# Designing a minibinder against a tRNA methyltransferase

The target is tRNA (guanosine(18)-2'-O)-methyltransferase from Pseudomonadota: MNTFPLCYLAVDFRTPSNVGALFRLADALGIEKIYLTGTSITPPNPKLKRLSRSTEQSVPFDYRESAVGTAADLREQGYRLICLEIGVDSIELDALEIRPSEKICLILGSEREGVPIELLEMADVVAHIPMRGINASMNVVTACAIASYEITRQLQGV

The starting minibinder has 89 residues: MSKERFMKKVELLAKLLIGAAYYKDEDFYKRQKKYLFLFLEKYLKTEEQKEKAKKAAERFLEKIKKVGLEESLKAGEEFAKEIEKIWNE

Here is the predicted structure of the unmutated complex.
């Protein structure tokens, strides 16, 4: 199956539902690899297997203890680091520009702590989804899906 | 940073804090509060502006913990107007 040069770096994804949804999303959108870091739950896990519809068997993944180290390694491999977070210097997602020749690492933070400051500081871009409603605490995988759709659209040359 | 972009971010952060307070989302509230103060510190030029803005933010945050949603939205508008005045000085 053809995949986009887009990987996920998930920091401290502690719930099976989020990890399972992330795998299912990655399979659906053609994401090349998932890096589960820190305290993230990893396969094998019965709840995760059910929630992912067994996509953890088809989507490449790796566990890495250090999120910062993983991000540094990916940058060394030519990946542009994009954090998905509302931060001091974050830009709106629709202002994000990606060329089809680029390789992207989308960095995703935990529900409670978000993306660690160290990763926000080393990232090439910090992007947020502009919210219109009162409850703007969007589930991280839902936010990832929106960002991934836009990123993959641009990687196709749009 | 332009005034327009600065004010857009202030309005966004204020709205997020109102929502977090209303839905009692403590972790999100603390994170957005931290970002609001860091943002004001970074992009206001003088120490006087920064101090005025921090005091306005503290009053705003204290109020939204005590009142309902409609009053919180109004407080957010007043906060944004205060910050805009501070930026102009």
């Amino acid at each position: 199956m053809n995949t986009f040069p887009l990987c996920y770096l998930a920091v401290d994804f502690r719930t099976p539902s989020n990890v399972g949804a992330l795998f299912r999303l990655a399979d659906a959108l053609g994401i090349e690899k998932i890096y589960l870091t820190g305290t993230s739950i990893t396969p094998p896990n019965p709840k995760l297997k059910r929630l992912s519809r067994s996509t953890e068997q088809s989507v490449p993944f790796d566990y890495r203890e250090s999120a910062v180290g993983t991000a540094a390694d990916l940058r060394e491999q030519g990946y542009r680091l994009i954090c998905l977070e509302i931060g001091v210097d974050s830009i709106e997602l629709d202002a994000l520009e990606i060329r089809p020749s680029e390789k992207i690492c989308l960095i995703l933070g935990s529900e409670r702590e978000g993306v660690p400051i160290e990763l926000l500081e080393m990232a090439d871009v910090v992007a947020h989804i502009p919210m219109r409603g009162i409850n703007a605490s969007m589930n991280v995988v839902t936010a990832c899906a929106i960002a991934s759709y836009e990123i993959t659209r641009q990687l196709q040359g749009v | 940073m332009s005034k327009e972009r600065f004010m857009k971010k202030v309005e966004l952060l204020a709205k997020l804090l109102i929502g977090a307070a209303y839905y009692k989302d403590e972790d999100f509230y603390k994170r957005q509060k931290k970002y609001l103060f860091l943002f004001l510190e970074k992009y206001l030029k003088t120490e006087e502006q920064k101090e005025k803005a921090k005091k306005a933010a503290e009053r705003f945050l204290e109020k939204i913990k005590k009142v309902g949603l409609e009053e919180s939205l109004k407080a957010g508008e007043e906060f944004a107007k205060e910050i805009e005045k501070i930026w102009n000085e």

The site consists mostly of target loops, around E85–E92, S110–V115 and H128–S137, with a neighbouring helical stretch. The binder meets it mainly through helices 1 and 2. All structures and binding outcomes here are computed, and none has been measured. Each mutant is compared with the baseline, the best design so far, and mutations are always in the binder.

## Helix 2 and the target's acidic residues

Q: Quick check on Y43R: predicted gain, loss, or wash?

A: Gain, and it becomes the baseline. On helix 2, the tyrosine's hydrogen bond to target D89 becomes an arginine salt bridge, and this charge pairing probably helps. Other contacts shift too, with binder F28 and Q32 now engaging target I86.

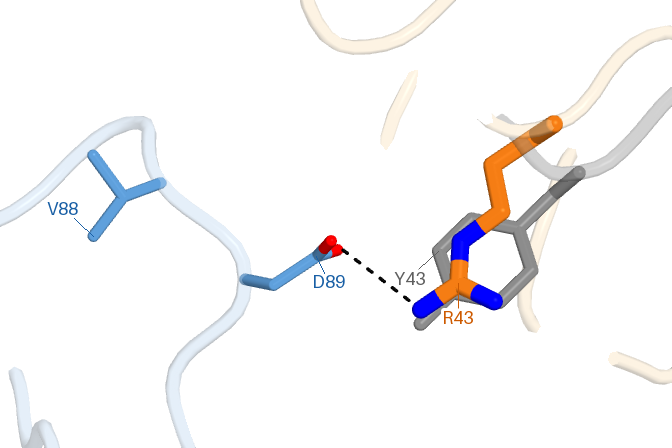
Y43R beside target V88 and D89, with the old side chain gray, the new one orange and target residues blue. In every panel, a dashed line is a polar contact in that particular model; some don't hold up in repeat predictions, and the text doesn't count them.

Q: With L13A, K34R and L38H, would you expect a stronger or weaker binder?

A: Stronger, in the prediction, and all three are kept. On helix 1, A13 gives up packing on target G87. On helix 2, K34 and L38 only graze target I117, whereas R34 hydrogen-bonds to the target's E113 backbone and H38 packs on I117 while hydrogen-bonding to E121. Binder Y35 also gains contacts with target V115 and I117. No single mutation can be credited.

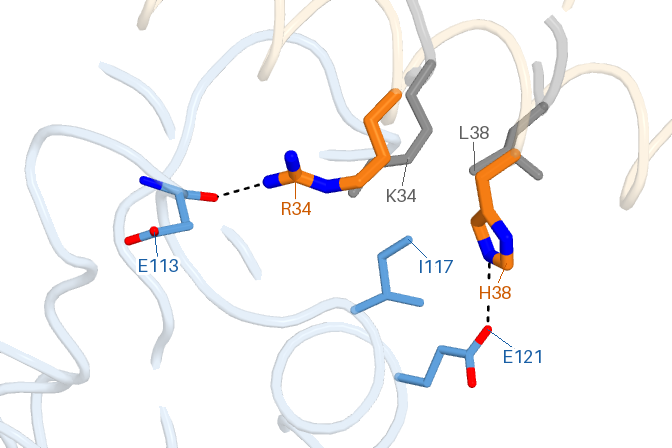
L38H and K34R with target E113, I117 and E121.

Q: Is the target predicted to be bound less tightly after K42N?

A: No, about equally tightly, so the baseline stands. This helix 2 lysine only brushes target E121, and asparagine makes no lasting contact, so there seems little to lose.

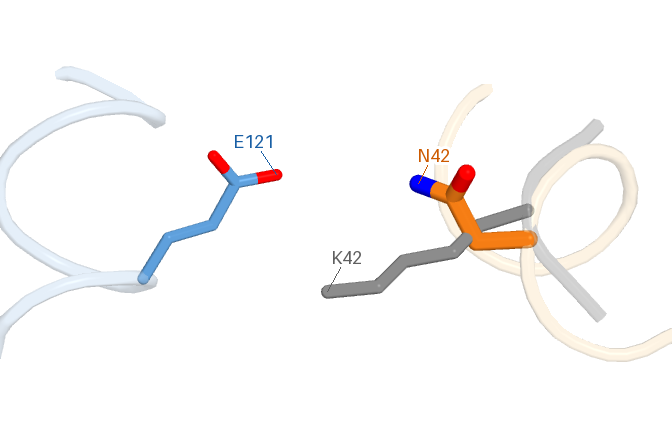
K42N near target E121.

## Helices 1 and 2 across the site

Q: In the model, does L16M tighten or loosen the complex?

A: Neither, and L16 stays. This helix 1 leucine packs on target I86. Methionine, also hydrophobic, does the same and reaches A136 without clear benefit.

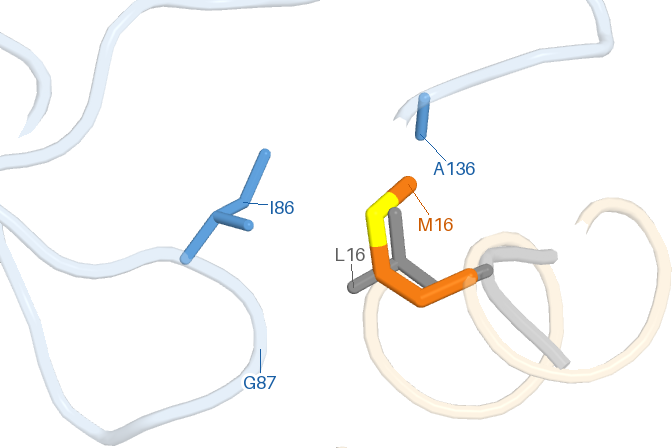
L16M with target I86, G87 and A136.

Q: Y22F with K42E: predicted gain, loss, or wash?

A: Loss, so both are dropped. Position 22, on helix 1, has no steady target contact as either residue. E42 puts a negative charge near target E121. Since neutral asparagine is tolerated there, repulsion is a plausible cause, though Y22F may contribute.

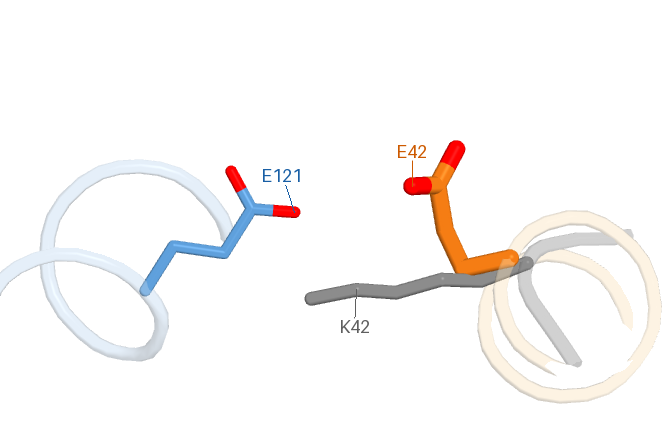
K42E near target E121.

Q: Would you expect K9Y to make a stronger or weaker binder?

A: Neither; predicted binding is comparable, and K9 stays. The helix 1 lysine packs on target D89 and hydrogen-bonds to the S90 backbone. Tyrosine instead packs on G87 and V88 and bonds to the G87 backbone, apparently an even trade.

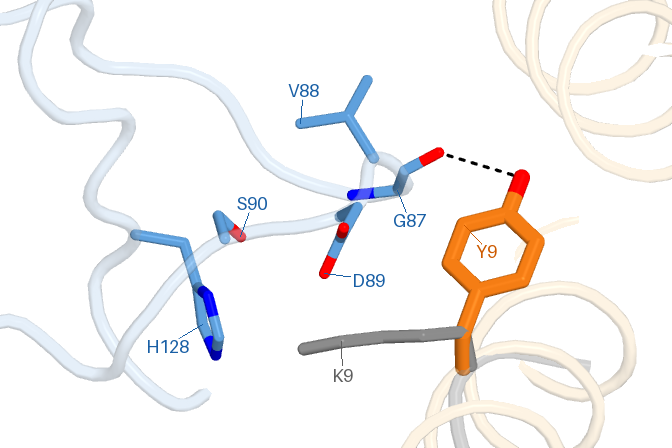
K9Y with target G87, V88, D89, S90 and H128.

Q: Will the modelled target be held less tightly after L16E and Y35N?

A: Yes, far less tightly, and both are discarded. Y35, on helix 2, packs on target E85, G87, V88, I117 and L120 and hydrogen-bonds to E85 and the V115 backbone. The smaller asparagine offers only a bond to the I86 backbone. E16 still packs, but sets a charge against nonpolar target I86 and A136. Either change could be costly.

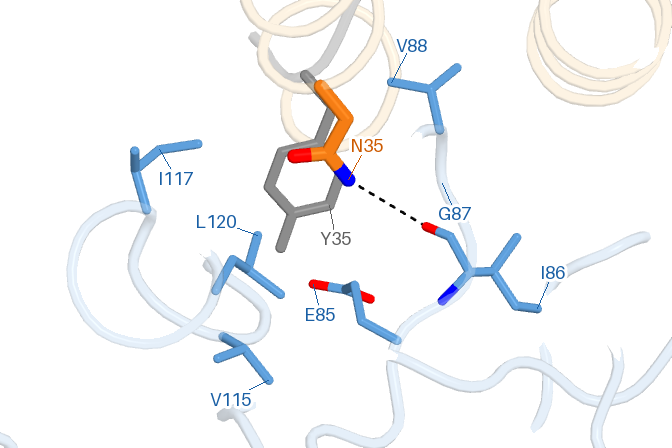
Y35N with target E85, I86, G87, V88, V115, I117 and L120.

Q: Do L12A and L16N tighten or loosen the modelled complex?

A: They loosen it, so the baseline is unchanged. On helix 1, A12 loses a faint touch on target I86 and H128, while N16 merely skims I86 and A136 where leucine packs on I86. Binder Y35 also loses packing on target G87 and V88. Reduced hydrophobic contact may explain the result.

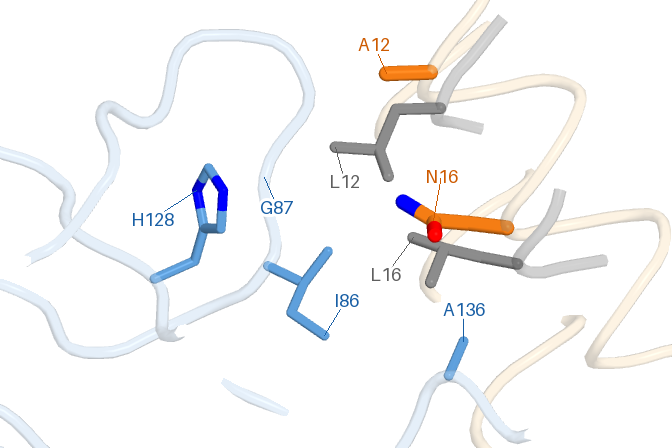
L16N and L12A with target I86, G87, H128 and A136.

## The D89 loop and its neighbours

Q: Quick check on K9D and E41D: predicted gain, loss, or wash?

A: Gain, and both join the baseline. D9 trades lysine's contacts with target D89 and S90 for packing on V88 and a hydrogen bond to the D89 backbone, yet also sits near D89's like charge. Position 41, on helix 2, has no steady target contact before or after. The contacts do not clearly explain the improvement.

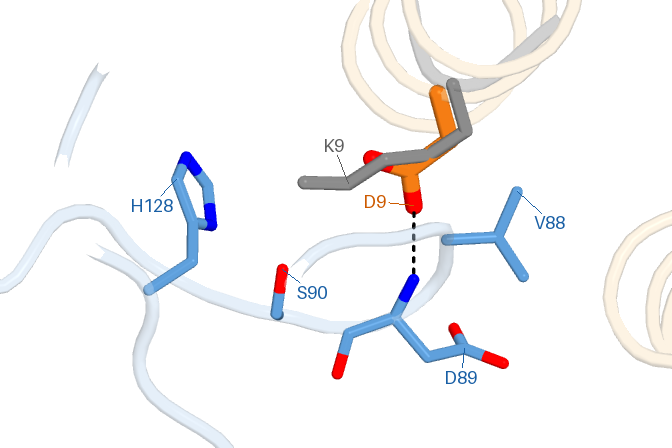
K9D with target V88, D89, S90 and H128.

Q: If Q32V, R34L and F39L are made, is the predicted binder stronger or weaker?

A: Much weaker, and none is kept. The nonpolar replacements on helix 2 remove Q32's hydrogen bond to the target's I86 backbone, along with R34's bond to the E113 backbone and its packing on I117. L39 keeps phenylalanine's contact with target V88 but not D89. The lost backbone bonds are plausible causes, though their shares are unknown.

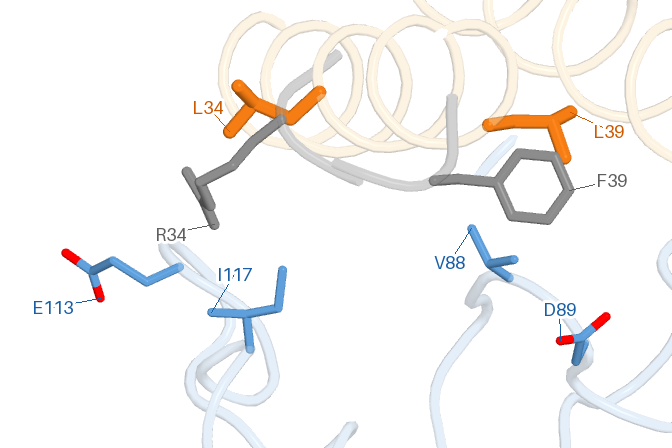
F39L and R34L with target V88, D89, E113 and I117.

Q: Is the target predicted to be bound less tightly after M1E, R5N and D9Y?

A: Yes, so the baseline stays. At the binder's N terminus, E1 loses a slight touch on target D89, and N5 loses arginine's hydrogen bond to the S90 backbone. Y9 replaces aspartate's backbone bond to target D89 with one to G87, packing on G87 and V88. Tyrosine matches lysine in the earlier mutant, but here it replaces aspartate, so any of the three could be responsible.

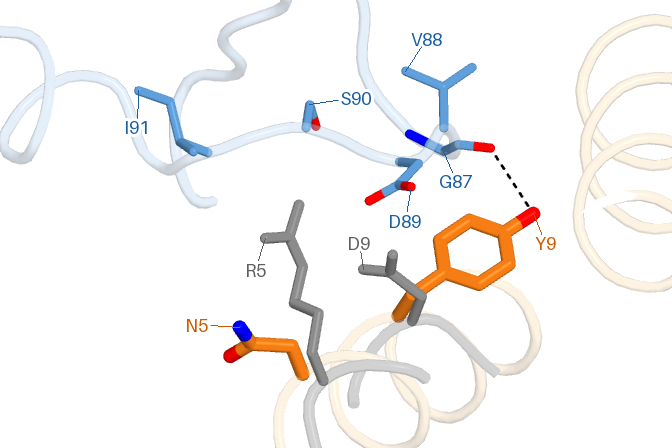
D9Y and R5N with target G87, V88, D89, S90 and I91.

Q: In the model, do R34L, Y35T and F39K tighten or loosen the complex?

A: They loosen it greatly and are dropped. The mutant cannot be placed reliably on the target, so its contacts are unknown. It removes helix 2 side chains that engage target E113, E85, V115, I117, L120, V88 and D89, which may leave too little to anchor that helix.

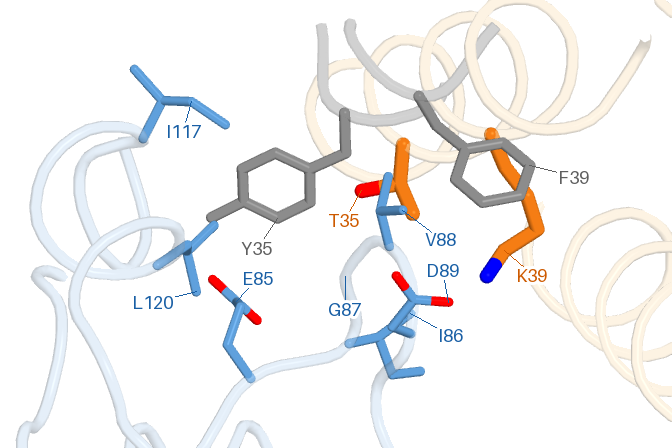
Y35T and F39K with target E85, I86, G87, V88, D89, I117 and L120.

## Helix 4, helix 1 and the S137 edge

Q: L73F: predicted gain, loss, or wash?

A: Gain, and it enters the baseline. Neither residue at this helix 4 position steadily touches the target, so contacts offer no explanation. The larger ring might improve the binder's own packing.

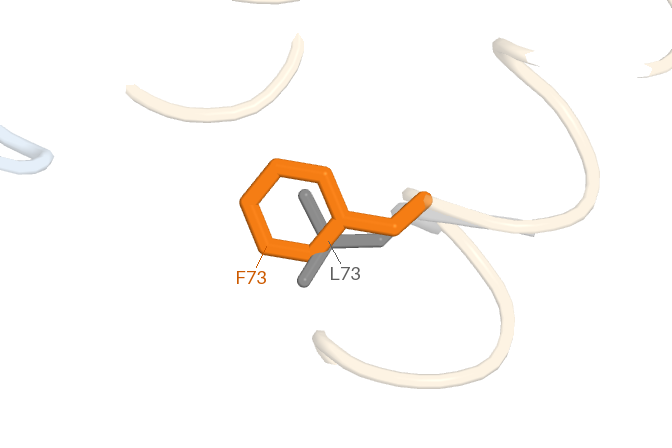
L73F, with no target residue close enough to draw.

Q: With L17F and A21V, would you expect a stronger or weaker binder?

A: Stronger, by prediction, and both are carried forward. Neither helix 1 position has a steady target contact before or after, and binder R34 even loses its packing on target I117. Any benefit from the added hydrophobic bulk is presumably indirect.

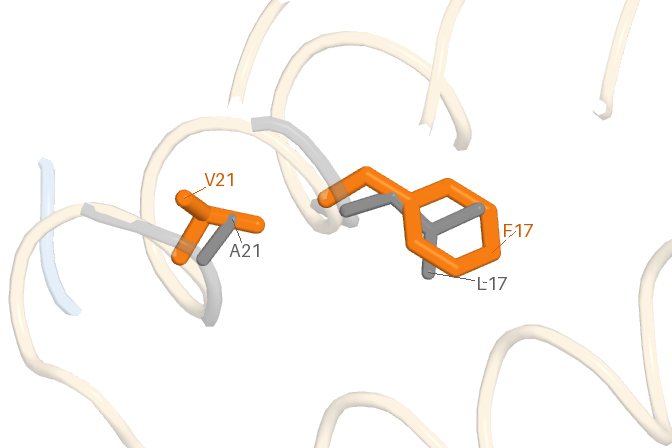
L17F and A21V, with no target residue close enough to draw.

Q: Will the modelled target be held less tightly after L12T, D25E and Q32S?

A: Yes, far less tightly, and none is kept. In the binder's loop, E25 retains aspartate's hydrogen bond to target S137 and adds one to N135. However, T12 loses leucine's packing on target G87, S32 loses glutamine's bond to the I86 backbone, and binder D9 lets go of V88 and D89. A looser grip on that target loop is a likely cause.

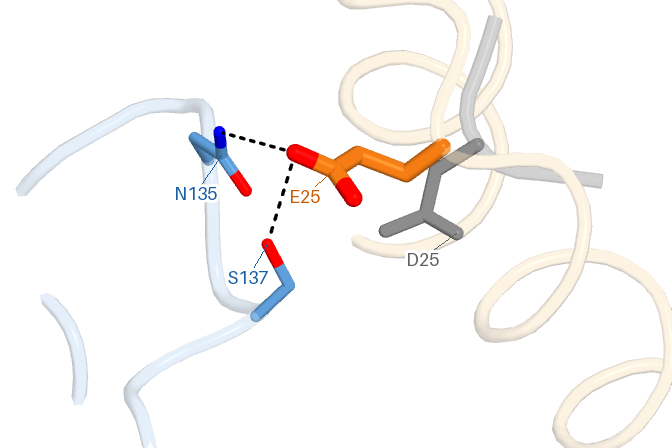
D25E with target N135 and S137.

## The whole interface

The best design carries K9D, L13A, L17F, A21V, K34R, L38H, E41D, Y43R and L73F. Its modelled interface is confident, and it is predicted to bind far better than the start: MSKERFMKDVELAAKLFIGAVYYKDEDFYKRQKRYLFHFLDKRLKTEEQKEKAKKAAERFLEKIKKVGLEESFKAGEEFAKEIEKIWNE

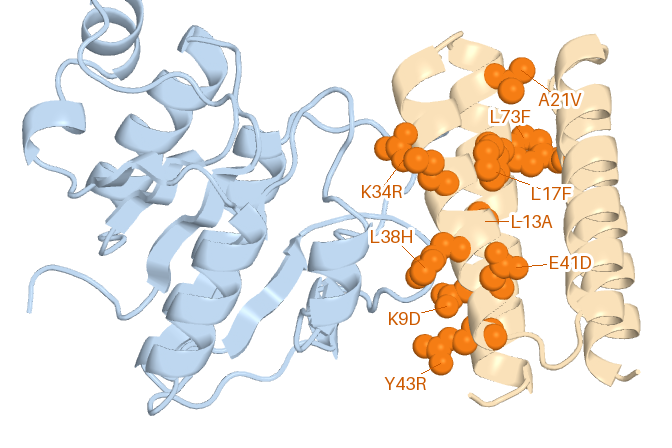
The final complex, with the target pale blue, the binder pale orange and side chains that differ from the start as orange spheres.

The predictions favor a helix 2 that matches the target's acidic residues: R31 against E85, R43 against D89, and H38 and K42 beside E121. They also favor aromatic Y35 over target E85, I117 and L120, aromatic F39 on V88, and long polar side chains at 32 and 34 that reach the target's I86 and E113 backbone.

On helix 1, they favor hydrophobic residues at 12 and 16, against target G87 and I86, with either leucine or methionine at 16. Aspartate at 9 is accepted despite nearby target D89. Binder Y23, D25, D27 and F28 cover target I134–S137 and R112, though their individual importance is untested. Larger hydrophobic residues at 17, 21 and 73 accompany predicted gains without steady target contact.

The changes to avoid are shrinking Y35, shortening Q32, replacing R34 with leucine, making position 16 polar and placing an acid at 42. Each appears only alongside other mutations, so these warnings are inferences.